# Mutational analysis of a nanobody against a BolA family regulator

The target is a BolA family transcriptional regulator from Pseudomonadota, or possibly one domain of it. The site addressed by the binder, a nanobody, spans a helical surface, adjoining loop residues and a strand.

Target sequence: MSDLKYIILDKIKQNIVCENVEVNNKSHLHQHHAQSPKNNNSHFEVIISSAELKKLKIVDAHKKIYTILNEEMKNIIHSLEIKIN

Starting binder sequence: QVQLVESGGGLVQPGGSLRLSCAASGRGFSKYWMNWVRQPPGKGLEWVSGIDPLGHLTVYADSVEGRFTIIRDNDKKMVYLQMTSLKTEDTAVYYCAKDKGPFDTEPSGFESEGQGTQVTVSS

The predicted pose of the binder on its target:
Amino acid sequence: MSDLKYIILDKIKQNIVCENVEVNNKSHLHQHHAQSPKNNNSHFEVIISSAELKKLKIVDAHKKIYTILNEEMKNIIHSLEIKIN
Amino acid sequence: QVQLVESGGGLVQPGGSLRLSCAASGRGFSKYWMNWVRQPPGKGLEWVSGIDPLGHLTVYADSVEGRFTIIRDNDKKMVYLQMTSLKTEDTAVYYCAKDKGPFDTEPSGFESEGQGTQVTVSS
């Protein structure tokens, strides 16, 4: 899989009403020689503006995104950072 | 049923650091979002931080973001809160809490189950 950020972006847009969303692959910032050949899709940042999410308490908004990305969180993503504007 | 025991609190100066521990026992620990909540003197419970069942997504209250780090170790059934740059406003009893269920997002479900651990930040 080349860059998972496009899958993440598509899944968020399909399931949450967003005014704006940006997905950044940050895996290169966390690679050690032992981890370099294994996973170039390990660390992501999601920056999202969504009135739908702003109605929720912050932990509930995070849980909604977690549920949307459940397969990726289980199998590929080691770290996800979410910023809700 | 999961039972939770907090430890690691103490007296520190502003700017100091502490690491809180939460030891879990019982079954099902790895299925739950885990949280730290705190009770400042004379106030109600305030949510501090949460972590997903896998330890891959963390969330923080605005007042602690950038200073606190939540960590879990599912093999050891532990949750930690690494606190740095402590302020007098961080003075509170800290509790670790599970959500009421895997998909229960109601914040009132953060009731503490342990006795908590006291953190005092004072000059």
């Amino acid at each position: 899989m080349s860059d998972l950020k496009y899958i993440i972006l598509d899944k968020i847009k399909q399931n949450i009403v967003c005014e704006n969303v940006e997905v950044n692959n940050k895996s290169h910032l966390h690679q050690h020689h032992a981890q370099s050949p294994k996973n170039n899709n390990s660390h992501f940042e999601v920056i999202i503006s969504s009135a739908e999410l702003k109605k929720l308490k912050i932990v509930d908004a995070h849980k909604k995104i977690y549920t949307i990305l459940n397969e990726e969180m289980k199998n590929i993503i080691h770290s996800l950072e979410i910023k809700i504007n | 049923q999961v039972q939770l025991v907090e430890s690691g609190g103490g007296l520190v100066q502003p700017g100091g650091s502490l690491r809180l521990s939460c030891a879990a026992s019982g079954r099902g620990f790895s299925k739950y979002w885990m949280n730290w909540v705190r009770q400042p003197p004379g106030k109600g419970l305030e949510w501090v931080s949460g972590i997903d069942p896998l330890g891959h997504l963390t969330v923080y209250a605005d007042s602690v973001e950038g200073r606190f780090t939540i960590i879990r170790d599912n093999d050891k059934k532990m949750v930690y809160l690494q606190m740095t740059s402590l302020k007098t406003e961080d003075t509170a009893v800290y509790y670790c809490a599970k959500d009421k269920g895997p998909f229960d997002t109601e914040p009132s479900g953060f009731e503490s189950e342990g006795q908590g651990t006291q953190v005092t930040v004072s000059s």

All structures and binding effects described here are computed predictions, not experimental measurements. Numbering is sequential along each chain and follows no antibody scheme. Each candidate is built on and compared with the baseline, the best design so far.

## P53A

P53A replaces binder Pro53, which lies in the second binding loop (CDR2) and rests against target Tyr66. Predicted binding falls sharply from the baseline. No reliable pose emerges, perhaps because the proline ring both shapes the loop and supplies contact surface.

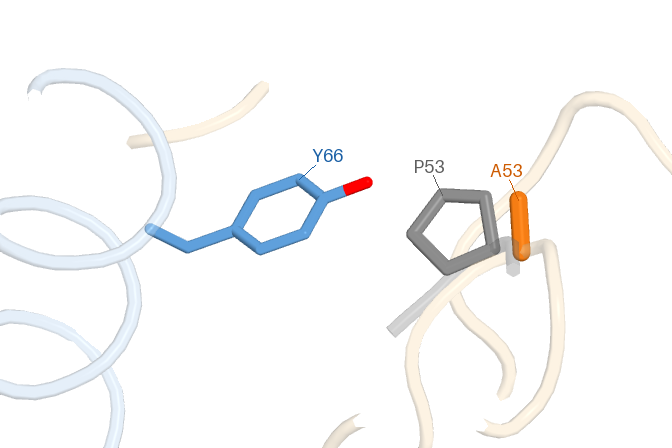
P53A beside target Tyr66, with the old side chain gray, the new one orange and target residues blue. Throughout, dashed lines are the polar contacts of just the one model drawn; only those that persist from model to model count as bonds in the text.

## W33A

W33A removes the indole of binder Trp33, a CDR1 residue lying against target His62, Lys63 and Tyr66. In this candidate, the modelled association is far weaker than in the baseline. The binder cannot be placed with confidence, suggesting that a methyl group covers too little of this helix.

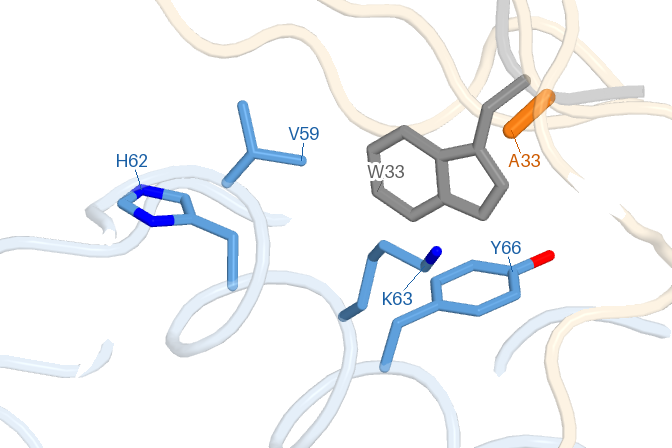
W33A with target Val59, His62, Lys63 and Tyr66.

## D52F

Binder Asp52, in CDR2, contacts and hydrogen-bonds to target Tyr66. For D52F, the computed call is far worse. No dependable pose results; the phenyl ring cannot form that bond and may crowd the loop.

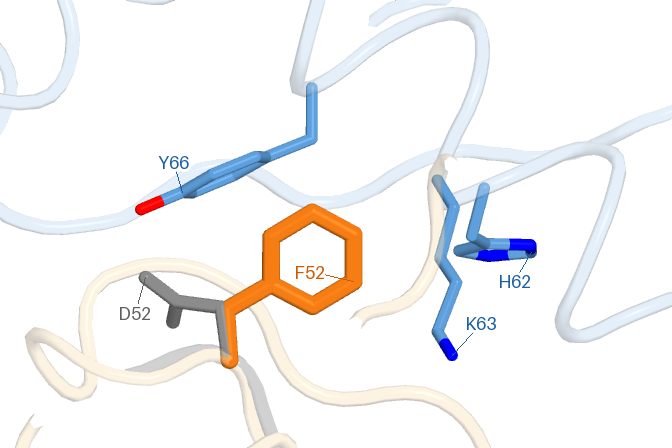
D52F laid onto the earlier pose, with target His62, Lys63 and Tyr66.

## P107R

Binder Pro107, in CDR3, only grazes target Asp60. Swapping in P107R is expected to leave an about equally good binder, so the baseline stands. Arginine brushes target Lys57 and Asp60, apparently too lightly for its charge to help.

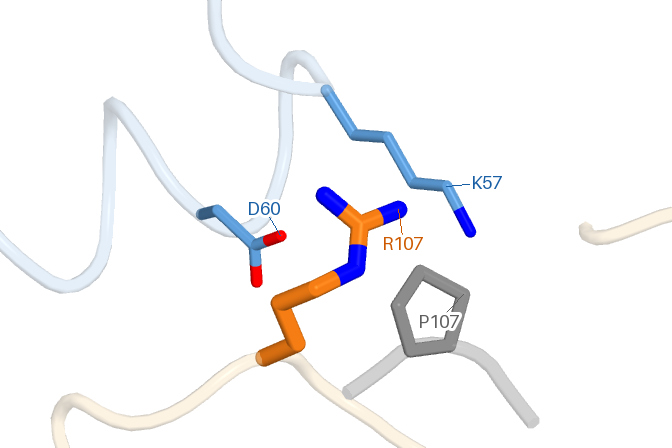
P107R with target Lys57 and Asp60, the old binder laid onto the new pose.

## L54Y

Binder Leu54, in CDR2, leans on target Lys74. The L54Y candidate is predicted to bind better and becomes the baseline. Tyrosine keeps that contact and also reaches target Tyr66. The broader aromatic surface probably outweighs the accompanying loss of binder Asp52's hydrogen bond to Tyr66.

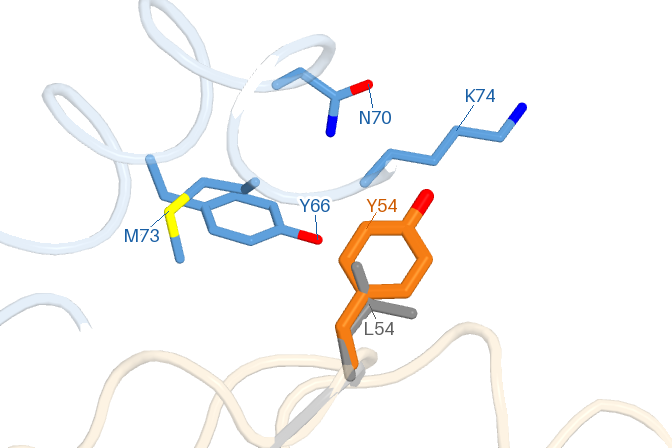
L54Y with target Tyr66, Asn70, Met73 and Lys74.

## D52G

D52G deletes the side chain of binder Asp52, which still touches target Tyr66. Computed binding drops far below the baseline, and the pose becomes uncertain. Since the hydrogen bond is already absent from this baseline, aspartate may also matter for packing or loop shape.

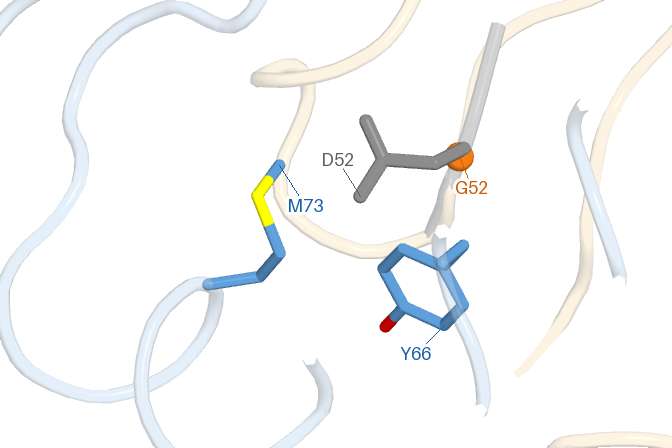
D52G with target Tyr66 and Met73.

## H56S and F103D

Binder His56, in CDR2, hydrogen-bonds to the backbone of target Met73 and Ile77, contacts Ile77 and His78, and pairs backbones with Leu80. Binder Phe103, in CDR3, has no persistent contact. With H56S and F103D, the predicted association is much weaker than in the baseline.

Serine keeps the backbone pairing but trades the other contacts for a hydrogen bond to the target His78 backbone. Binder Asp103 remains unengaged. Serine's short reach is a plausible cause, although the mutations are not separated.

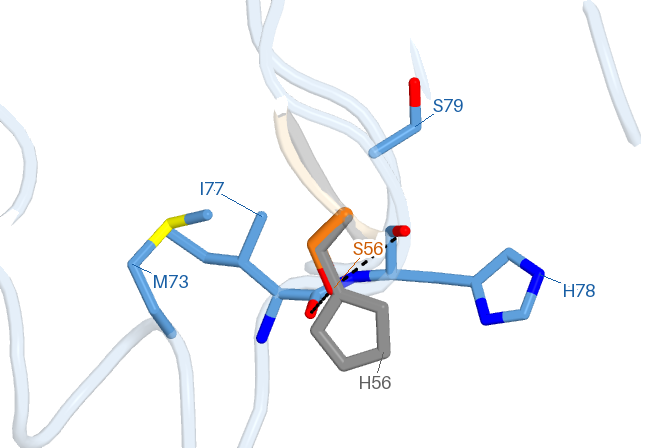
H56S with target Met73, Ile77, His78 and Ser79.

## Y54T

Binder Tyr54 lies against target Tyr66 and Lys74. For Y54T, the prediction is far worse. No trustworthy pose is found, and the short, branched threonine probably cannot reach the surface that leucine and tyrosine cover.

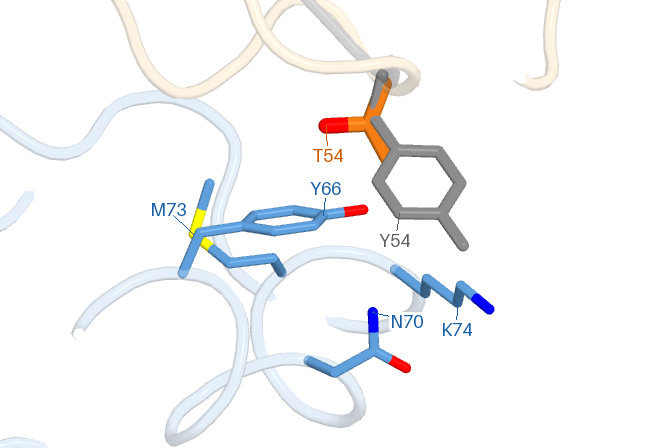
Y54T with target Tyr66, Asn70, Met73 and Lys74.

## D104G

Binder Asp104, in CDR3, makes only glancing contact with target Thr67. Introducing D104G is expected to give a stronger binder, and the mutation is carried forward. Glycine skims target Lys63 and Thr67, while binder Trp33 gains contact with target Val59. The benefit may be indirect, with a more flexible loop letting nearby residues settle.

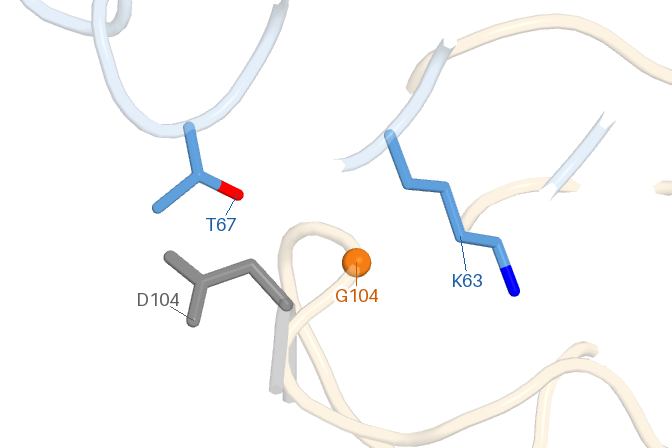
D104G with target Lys63 and Thr67.

## W33F and Y54A

Binder Trp33 now covers target Val59, Lys63 and Tyr66, and binder Tyr54 meets target Tyr66, Met73 and Lys74. The candidate with W33F and Y54A is predicted to bind far worse.

Phenylalanine retains only target Lys63 and Tyr66, and alanine scarcely reaches Tyr66, Ser79 and Leu80. The pose shifts: binder Trp47 leaves target Ile58 and Val59, and binder Asp52 leaves target Tyr66, while binder His56 and Leu57 gain contacts. Reduced aromatic surface likely unseats the binder, but neither mutation can be blamed alone.

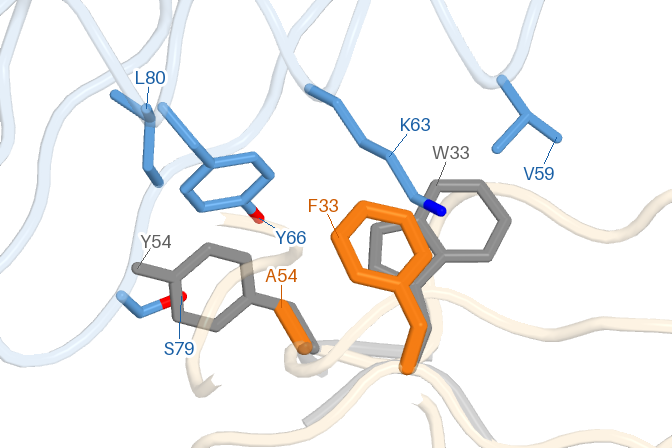
W33F and Y54A with target Val59, Lys63, Tyr66, Ser79 and Leu80, the old binder laid onto the new pose.

## V59L

V59L lengthens binder Val59, which follows CDR2 and nestles against target Ile58, Val59 and His62. Modelled binding is far down on the baseline. The complex has no well-defined pose, suggesting that this patch is too snug for leucine despite its similar chemistry.

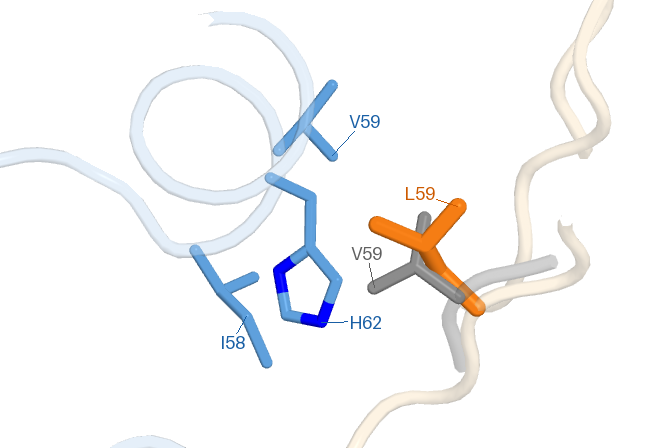
Binder V59L with target Ile58, Val59 and His62.

## T58Y

Binder Thr58, at the end of CDR2, lightly touches target His62. In the T58Y candidate, the computed association is much weaker than in the baseline. Tyrosine merely grazes target Ser79, binder Val59 loses target Val59, and binder Ser108 loses its hydrogen bond to target Lys63. The added bulk seems to disturb the fit elsewhere.

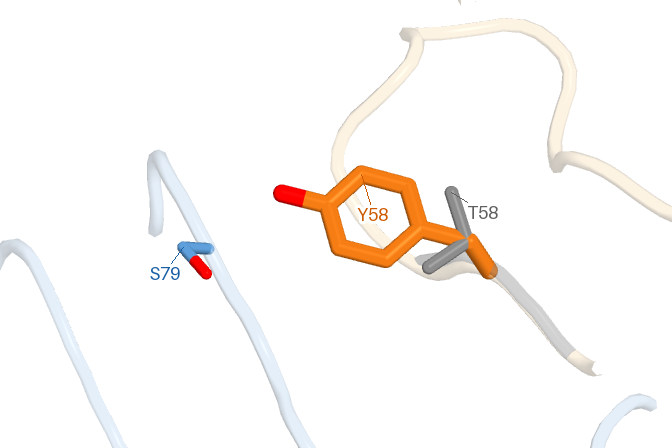
T58Y with target Ser79.

## H56K and G109D

Binder His56 bonds to the target backbone at Met73, Ile77 and Leu80 and rests on Ile77 and His78; binder Gly109, in CDR3, has no lasting contact. For H56K with G109D, the computed call is better, and both enter the baseline.

Lysine preserves histidine's interactions and adds packing against target Met73, whereas binder Asp109 finds no steady partner. A long hydrogen-bond donor plausibly suits these backbone carbonyls, but the gain belongs to the pair.

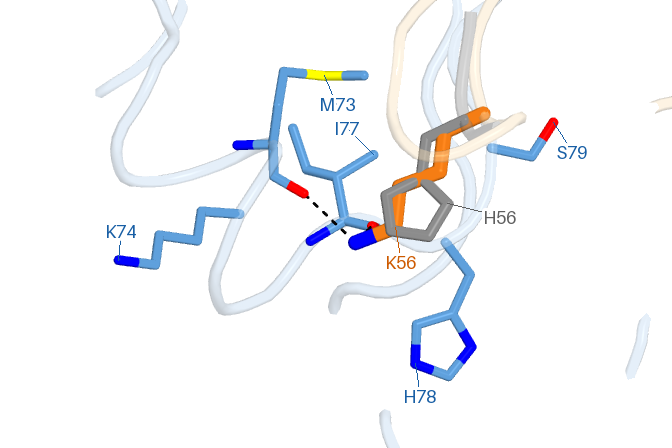
H56K with target Met73, Lys74, Ile77, His78 and Ser79.

## D52L and F103Y

In this baseline, binder Asp52 both touches and hydrogen-bonds to target Tyr66 again, and binder Phe103 brushes target Tyr66 and Thr67. Swapping in D52L and F103Y is expected to leave a far weaker binder. No convincing pose remains. Loss of aspartate would fit the other results at position 52, although F103Y may contribute.

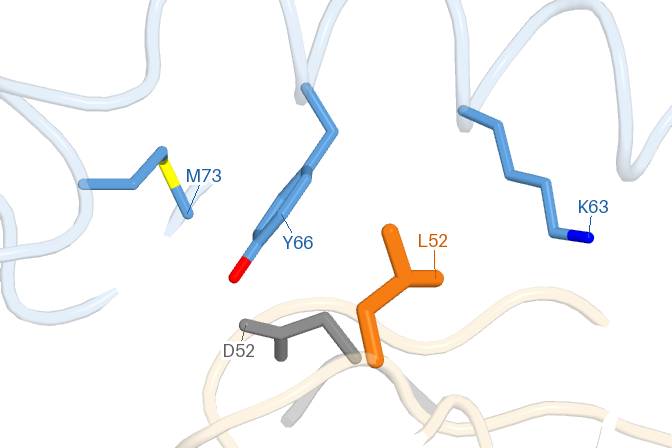
D52L laid onto the earlier pose, with target Lys63, Tyr66 and Met73.

## P107G

Binder Pro107 now has marginal contact with target Asp60 and Lys63. The P107G candidate is predicted to bind worse. Glycine forms a backbone hydrogen bond to target Lys63, but binder Glu106 and Ser108 lose their bonds to that residue, and binder Trp33 loses target Val59. Because arginine was tolerated earlier, excess flexibility is a likelier cause than a strict need for proline.

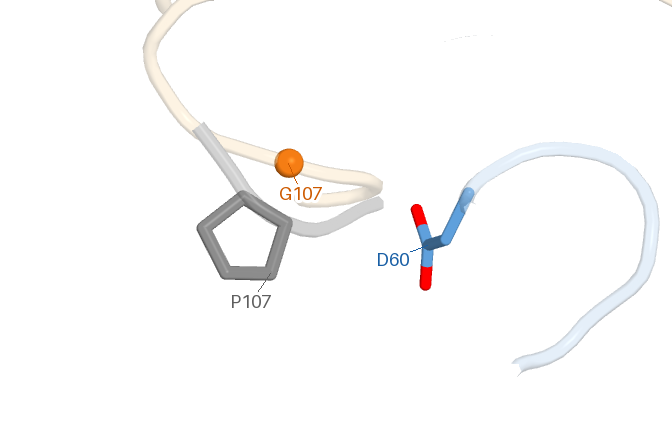
P107G with target Asp60.

## S108A

S108A removes the hydroxyl of binder Ser108, a CDR3 residue that hydrogen-bonds to target Asp60 and Lys63 and also makes a backbone bond to Asp60. Predicted binding is about level with the baseline, which is retained. Alanine makes backbone hydrogen bonds to target Lys57 and Asp60, which may offset the missing hydroxyl.

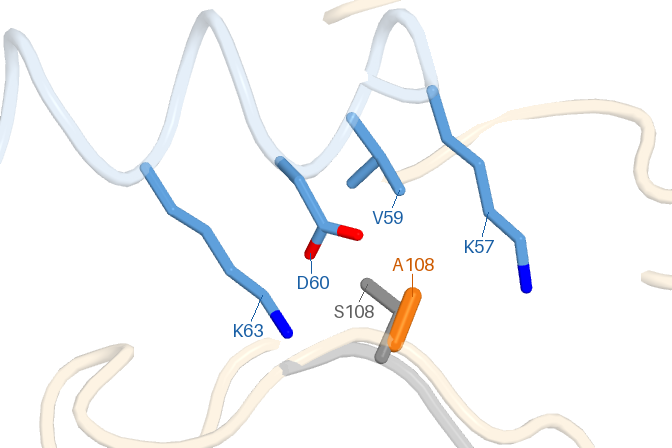
S108A with target Lys57, Val59, Asp60 and Lys63.

## L57V

Binder Leu57, in CDR2, bridges target His62 and Tyr66 on the helix and Leu80 and Ile82 on the strand. In the L57V candidate, the modelled association is weaker than in the baseline. Valine reaches only target Leu80 and appears too short to span the gap. A new backbone hydrogen bond from binder Ser108 to target Lys57 does not compensate.

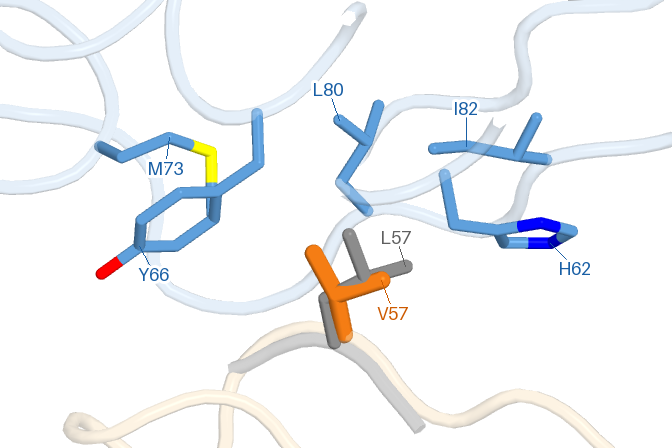
L57V with target His62, Tyr66, Met73, Leu80 and Ile82.

## S108Q

S108Q enlarges binder Ser108, the hydrogen-bond partner of target Asp60 and Lys63. The computed verdict is far worse. Glutamine holds no stable contact, even through its backbone. Given the tolerance for alanine, a small residue is probably needed for the loop to approach closely.

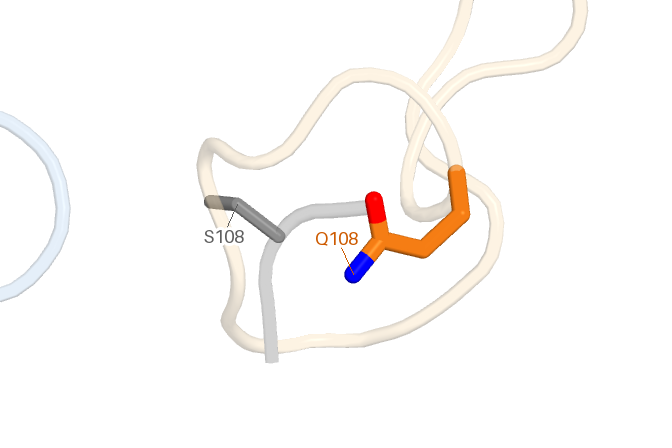
S108Q, the old binder laid onto the new pose, with no target residue near enough to draw.

## L54Y, H56K, D104G and G109D together

The best design carries these four mutations. Its modelled interface is confident, and it is predicted to bind far better than the start.

Final binder sequence: QVQLVESGGGLVQPGGSLRLSCAASGRGFSKYWMNWVRQPPGKGLEWVSGIDPYGKLTVYADSVEGRFTIIRDNDKKMVYLQMTSLKTEDTAVYYCAKDKGPFGTEPSDFESEGQGTQVTVSS

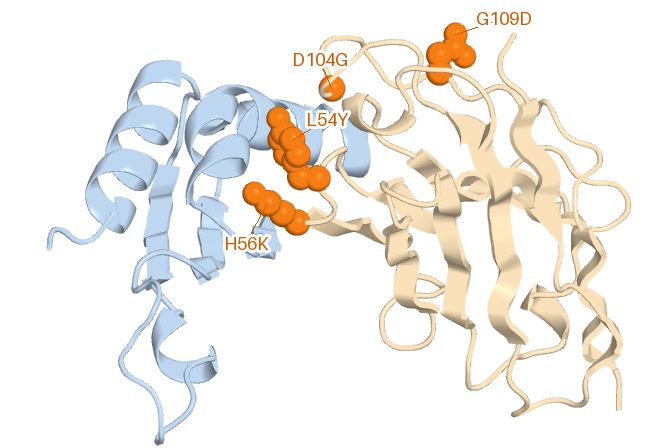
The final complex, with the target pale blue, the binder pale orange and side chains that differ from the start as orange spheres.

## What the predictions favor

The predictions favor a binder that surrounds target Tyr66 with large aromatics at positions 33 and 54, aspartate at 52 and proline at 53. Binder Leu57 spans helix and strand, while binder Trp47 and Val59 cover target Ile58 and Val59, the latter also met by binder Phe110.

Among polar contacts, binder position 56 appears to need a donor long enough to reach the backbone of target Met73 and Ile77, with lysine favored in combination with binder Asp109. Target Lys63 takes a salt bridge from binder Asp99 and hydrogen bonds from binder Glu106 and Ser108. CDR3 fares best with glycine at 104 and serine or alanine at 108.

On the binder, the predictions argue against replacing Asp52 or Pro53, shrinking residues 33, 54, 57 and probably 56, adding bulk at 58, 59 or 108, and placing glycine at 107.